The target is 2-C-methyl-D-erythritol 2,4-cyclodiphosphate synthase from an Actinomycetes bacterium: MNISKLRTGVGVDAHKFGESGPCALAGLQWPETPRLLGHSDGDAAVHALCDAVLSACQLGDVGSFFGVDKPDMVGASGVAMISALRDFVTAKGFVINNVSLQIVGNQPKITLRRDEAQKVLSDALGAPVSVAATTSDEMGFTGRGEGIYVIANALVLAP

The starting design is a 73-residue minibinder: SLDVSLPSIAKAMRFFERHMDMHRRERERREAAGMPGKLIRDAADDEALARMFYLGFKELYDEVLALKEALES

The site centers on the target's strand residues T8, G9, V10, V12, D13, Y149 and I151. S55 and Q58 lie toward one end, and S136, M139, G140, F141 and R144 toward the other. The binder meets this surface with its N-terminus and two helices, the first presenting V4, S5, S8, F15 and F16, and the second D42, D46, L49, F53 and F57. All structures and outcomes described here are computed predictions, not measurements.

D45E, in the binder's second helix, scores about level with the starting design. The aspartate only grazes the target's M139, G140 and R144, while the longer glutamate forms a salt bridge with R144. That arginine already pairs with the binder's D42 and D46, so another acid may have little to add. The starting sequence remains the working design.

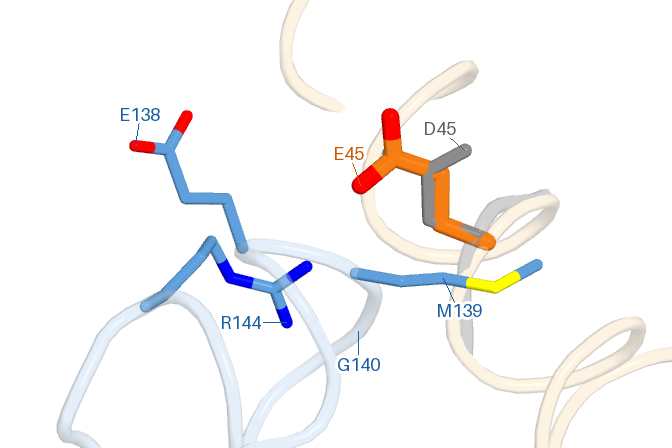
D45E beside the target's M139, G140 and R144, with the old side chain in gray, the new one in orange and target residues in blue. These views use one predicted model apiece and draw its polar contacts as dashes; a bond that most other predictions lack is treated as absent in the text.

L49K, a turn further along that helix, is predicted to weaken binding. The leucine rests against the target's S136, M139 and Y149. Lysine keeps M139 and finds a salt bridge with the target's D137, but gives up S136 and Y149. The new charge pair apparently does not repay the lost packing, and the leucine stays.

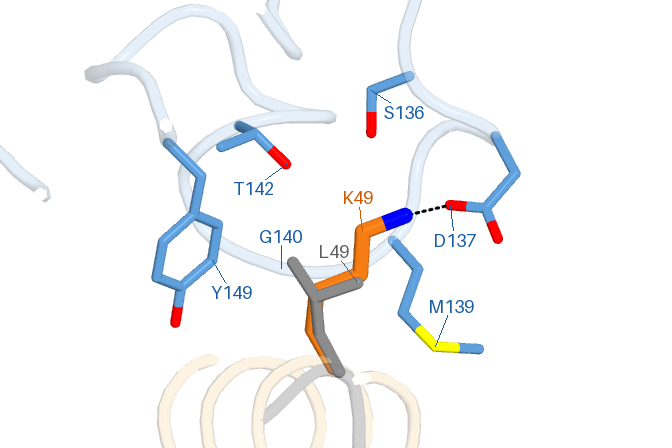
L49K among the target's S136, D137, M139 and Y149.

I9L/F15A, both in the first helix, scores below the working design. Isoleucine and leucine alike just brush the target's V10. The visible change is at binder position 15, where phenylalanine covers the target's V12, D13 and Y149 and alanine holds no lasting contact. Losing the ring is the likelier cause, although this variant does not separate the two replacements.

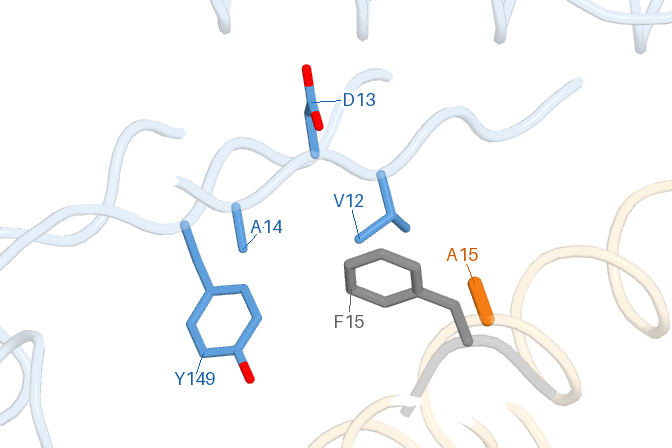
F15A with the target's V12, D13, A14 and Y149.

D45Y/L49A is predicted to bind far worse. The variant cannot be placed reliably on the target, so its contacts are unknown. It puts a bulky ring at a position near the target's M139 and G140 while removing most of the neighboring leucine side chain. Crowding, lost packing or both could be responsible.

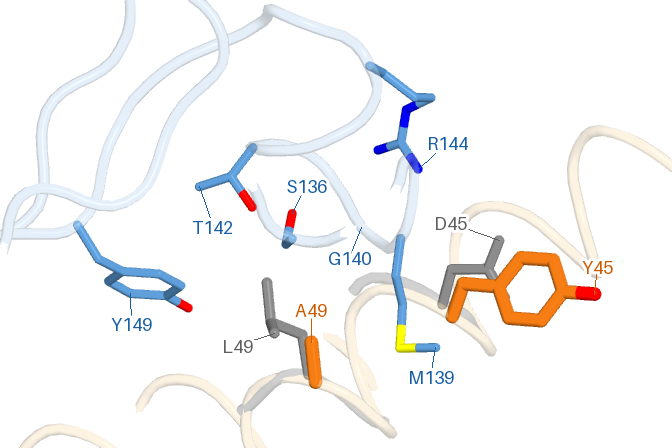
D45Y/L49A with the target's S136, M139, G140, R144 and Y149.

With L49R, predicted binding weakens. Arginine still lies against the target's M139 and Y149, but loses S136 and forms no salt bridge. Together with the lysine result, this suggests that a long, flexible side chain ending in a charge is a poor substitute for leucine's compact hydrocarbon branch, even when some contacts survive.

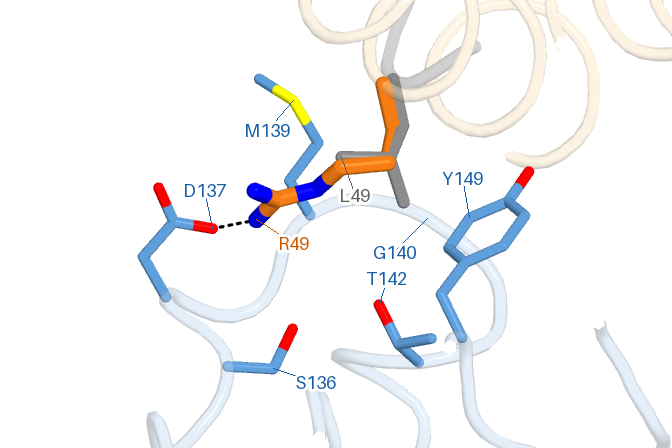
L49R near the target's S136, M139 and Y149.

D45P scores far below the working design. The aspartate's contacts are too light to explain such a drop, and the model gives no dependable binding arrangement for the variant. Proline lacks the backbone NH that a helix uses for hydrogen bonding, so it probably distorts the stretch carrying the binder's D42, D46 and L49.

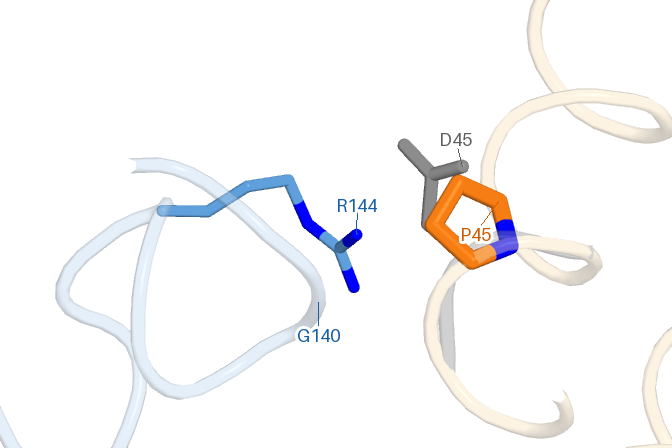
D45P next to the target's G140 and R144.

L49T/F57V, both in the second helix, is predicted to bind worse. Threonine only skims the target's M139, G140, T142 and Y149, and valine loses the phenylalanine's hold on the target's V10 and I151. Elsewhere, the binder's H19 gains a hydrogen bond to Y149, and its S5 settles against the target's T8, shifting its hydrogen bond to that residue's backbone. These adjustments seem not to make up for shrinking two hydrophobic side chains, though the cost cannot be divided between them.

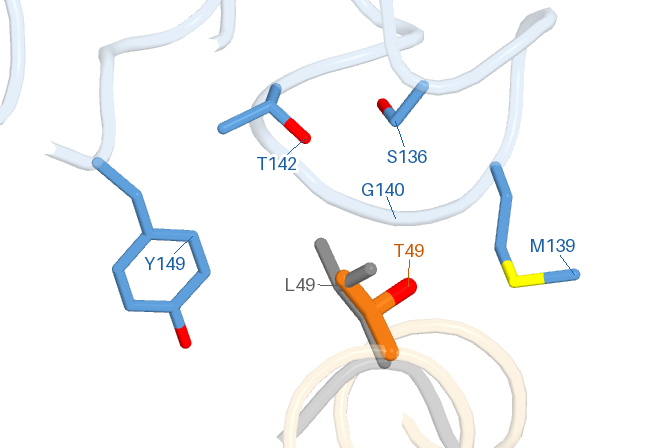
L49T with the target's S136, M139, G140, T142 and Y149.

S1L, at the binder's N-terminus, leaves predicted binding about unchanged. The serine makes backbone-to-backbone hydrogen bonds with the target's S4 and L6, and leucine exchanges these for side-chain packing against L6. The trade appears to be even, and the working design keeps its serine.

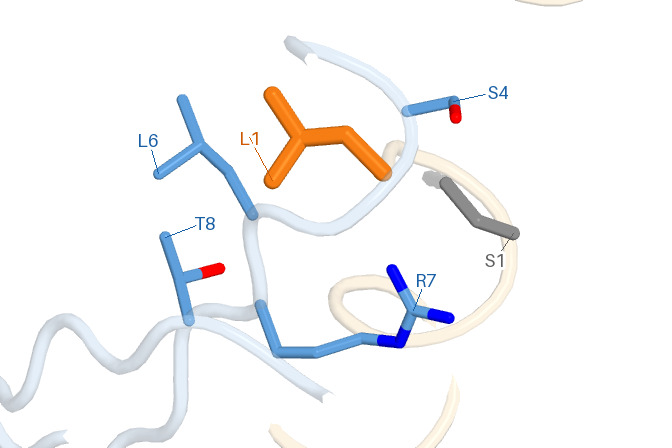
S1L alongside the target's S4, L6, R7 and T8.

S8Y/I9V, in the first helix, is predicted to weaken binding. The binder's S8 sits against the target's G9 and hydrogen bonds to both the V10 backbone and S55. Tyrosine lies across the target's T8, G9 and S55 but makes neither bond, while valine loses the isoleucine's faint touch on V10. The missing hydrogen bonds are the more plausible cause, since a small hydroxyl can fit close to a strand where a ring cannot, but neither replacement is tested alone.

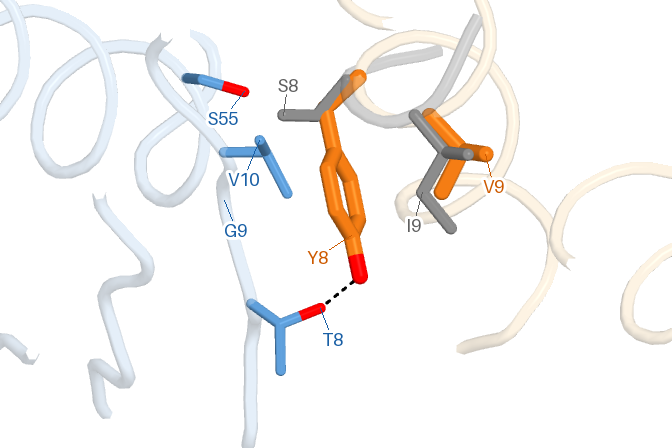
S8Y/I9V facing the target's T8, G9, V10 and S55.

F16I/D42W scores below the working design, and its position on the target is too uncertain to read new contacts from. In the first helix it removes a ring that lies on the target's V12 and Y149. In the second it swaps a salt-bridge partner of the target's R144 for a large, uncharged indole. Either change could account for the decline.

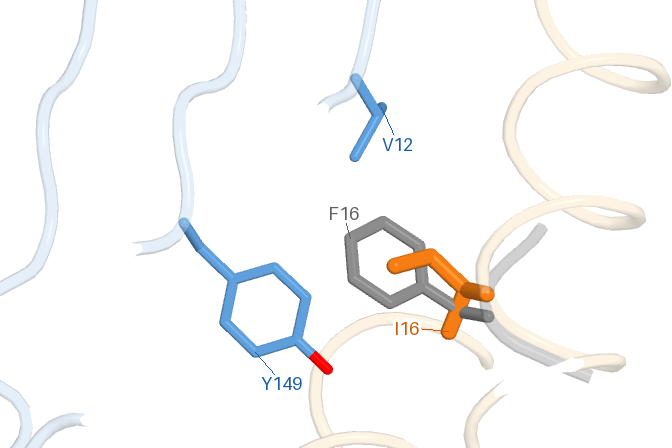
F16I near the target's V12 and Y149.

L49D is predicted to weaken binding sharply, and no trustworthy bound arrangement emerges. Aspartate is short and charged, so it is poorly suited to replace leucine against the target's M139 and Y149, and it may also be repelled by the nearby D137. Every replacement tried alone at this position introduces a charge and scores lower, which points to a preference for a nonpolar side chain.

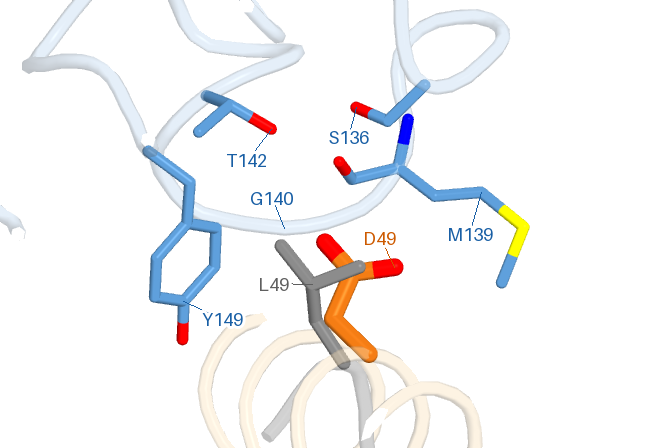
L49D amid the target's S136, M139, G140 and Y149.

S1G makes no appreciable difference to predicted binding. Glycine retains the backbone hydrogen bond to the target's S4 and loses the one to L6, while the binder's S5 gains a bond to the backbone of the target's T8. The terminal side chain appears dispensable, but removing it brings no advantage, so the working design is unchanged.

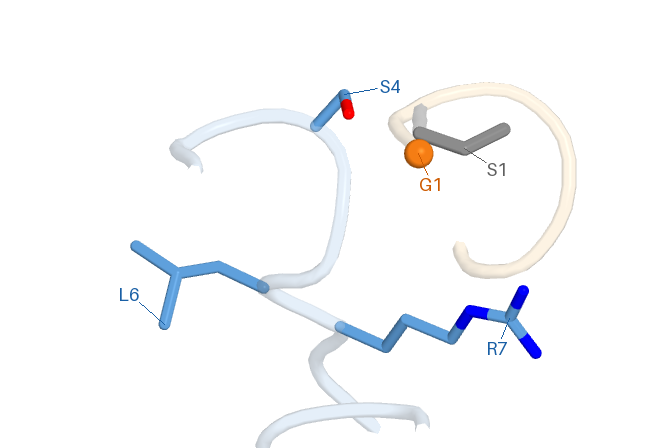
S1G by the target's S4, L6 and R7.

P7A, in the first helix, is predicted to strengthen binding. Neither proline nor alanine holds a contact with the target, but the nearby binder residue S5 adds a hydrogen bond to the backbone of the target's T8. That bond also appears with S1G, without benefit, so it is unlikely to be the whole explanation. Alanine may let the helix adopt a more favorable shape around the binder's S5 and S8. This variant becomes the working design.

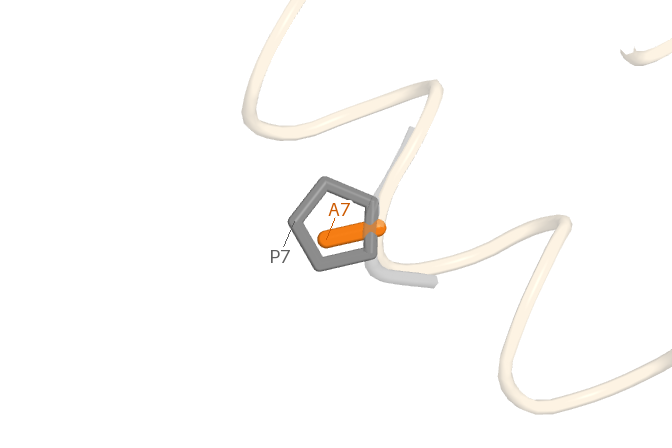
P7A, with no target residue close enough to be drawn.

D45S/L55D, both in the second helix, scores above the P7A design. In that design's model, D45 leans on the target's M139 and hydrogen bonds to the G140 backbone. Serine keeps the bond without the M139 contact, and the binder's L49 now reaches G140 as well. Binder position 55 has no sustained contact with the target as either leucine or aspartate. A smaller, neutral residue at 45 may let the helix sit more snugly, but an indirect effect of L55D cannot be excluded. Both replacements are carried forward.

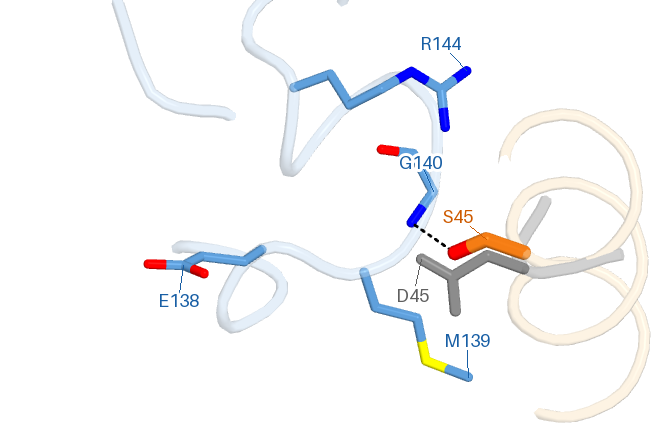
D45S beside the target's E138, M139, G140 and R144.

F16Y is predicted to bind worse than the new working design. Both rings lie against the target's V12 and Y149, so the contacts do not explain the difference. The added hydroxyl gains no hydrogen bond to the target and may be costly to bury in these largely nonpolar surroundings. Phenylalanine is retained.

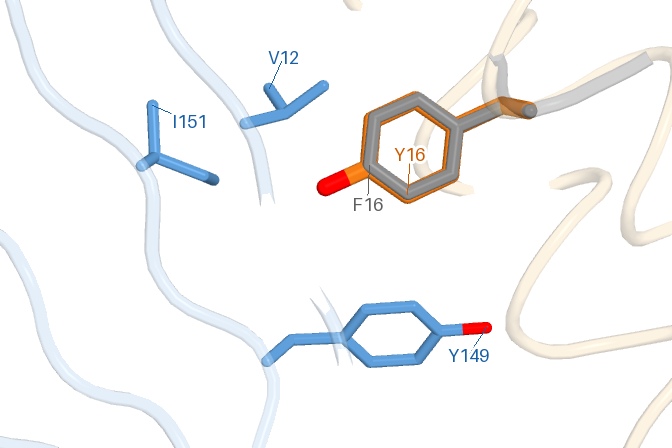
F16Y with the target's V12, Y149 and I151.

D42H scores about the same as the working design. Histidine loses the salt bridge to the target's R144 but preserves both the backbone hydrogen bond and the packing with that residue. A charge at binder position 42 thus seems optional, perhaps because the binder's D46 also pairs with the arginine. With nothing gained, the aspartate stays.

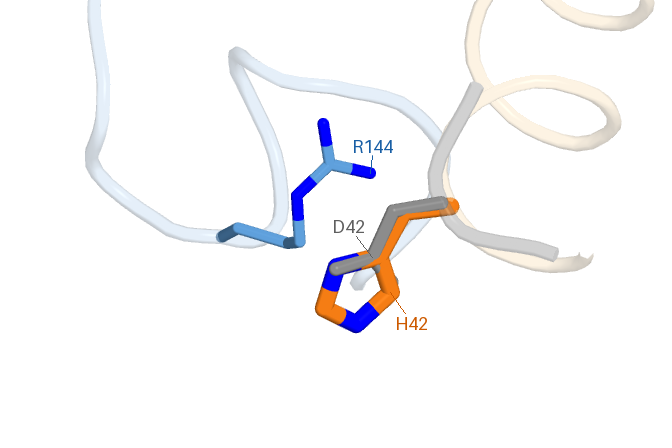
D42H against the target's R144.

S1N neither strengthens nor weakens predicted binding to any clear degree. In the current working design, the serine is only loosely in touch with the target's S4, L6 and R7. Asparagine makes a backbone hydrogen bond with S4 and rests against R7. As with leucine and glycine, the contacts at this end shift to little effect, and the replacement is not kept.

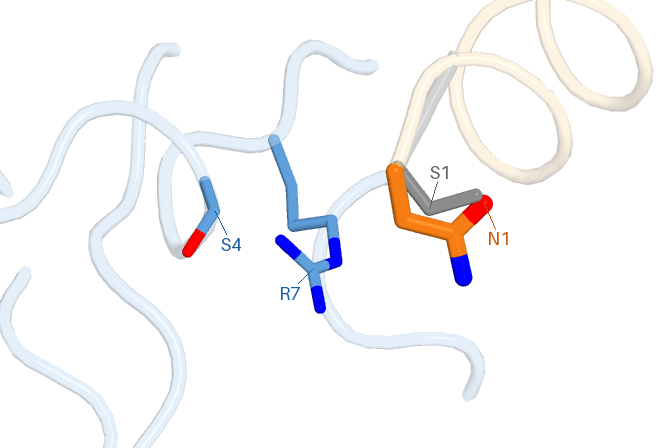
N-terminal replacement S1N near the target's S4 and R7.

H23F, in the first helix, is predicted to bind better. The histidine hardly reaches the target's F141 and Y149, whereas phenylalanine makes firm contact with F141, and the binder's H19 now also lies against Y149. A nonpolar ring is a natural partner for F141 and probably extends the hydrophobic interface along this helix. The replacement joins the working design.

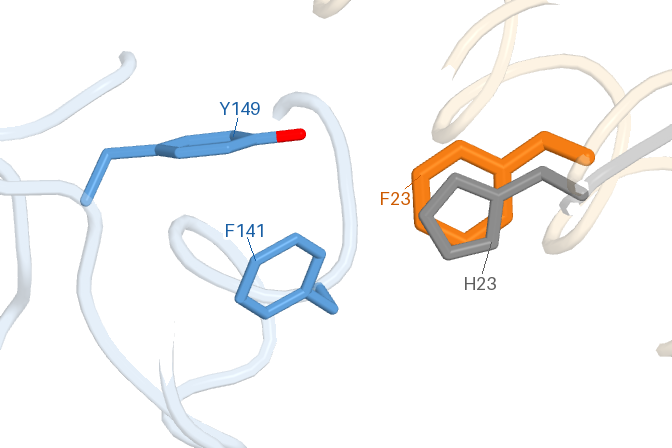
H23F with the target's F141 and Y149.

The best design overall carries P7A/H23F/D45S/L55D and scores far above the start, with a confidently predicted interface: SLDVSLASIAKAMRFFERHMDMFRRERERREAAGMPGKLIRDAASDEALARMFYDGFKELYDEVLALKEALES

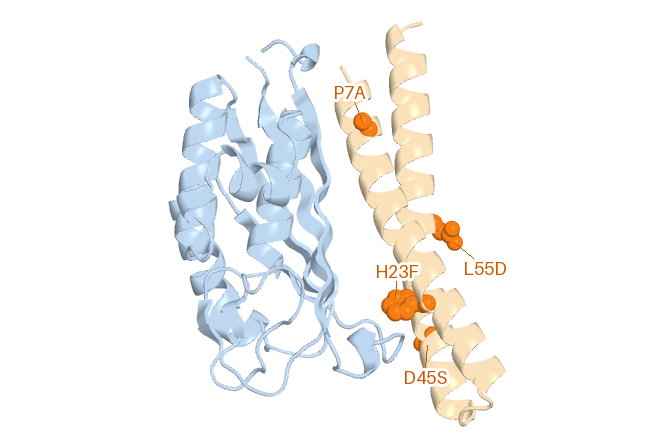
The final complex, with the target in pale blue, the binder in pale orange and the side chains that differ from the start as orange spheres.

For this target, the predictions favor a hydrophobic face built around its Y149. The binder's F15 and F16 cover that tyrosine and V12, F53 meets V104, Y149 and I151, F57 meets V10 and I151, and L49 fits against S136, M139, G140 and Y149. Phenylalanine at binder position 23 extends this face to F141. The evidence is most direct for leucine at 49 and phenylalanine at 16 and 23. Support for F15 and F57 comes from paired replacements, and F53 is untested.

Small polar side chains suit the places where the target offers its backbone. The binder's S5 bonds to T8, S8 to V10 and S55, and S45 to G140, while D46 bonds to the F141 backbone and pairs with R144. H19 adds a hydrogen bond to the Y149 side of the interface. Binder position 1 tolerates varied side chains, position 42 accepts histidine as well as aspartate, and alanine is favored over proline at 7 despite making no contact itself. The predictions argue against a charge at 49, tyrosine at 16 and proline at 45, and, less directly, against shrinking the hydrophobic side chains or placing bulky rings at 8, 42 or 45. A new salt bridge is not enough by itself to improve predicted binding, least of all when it costs hydrophobic packing.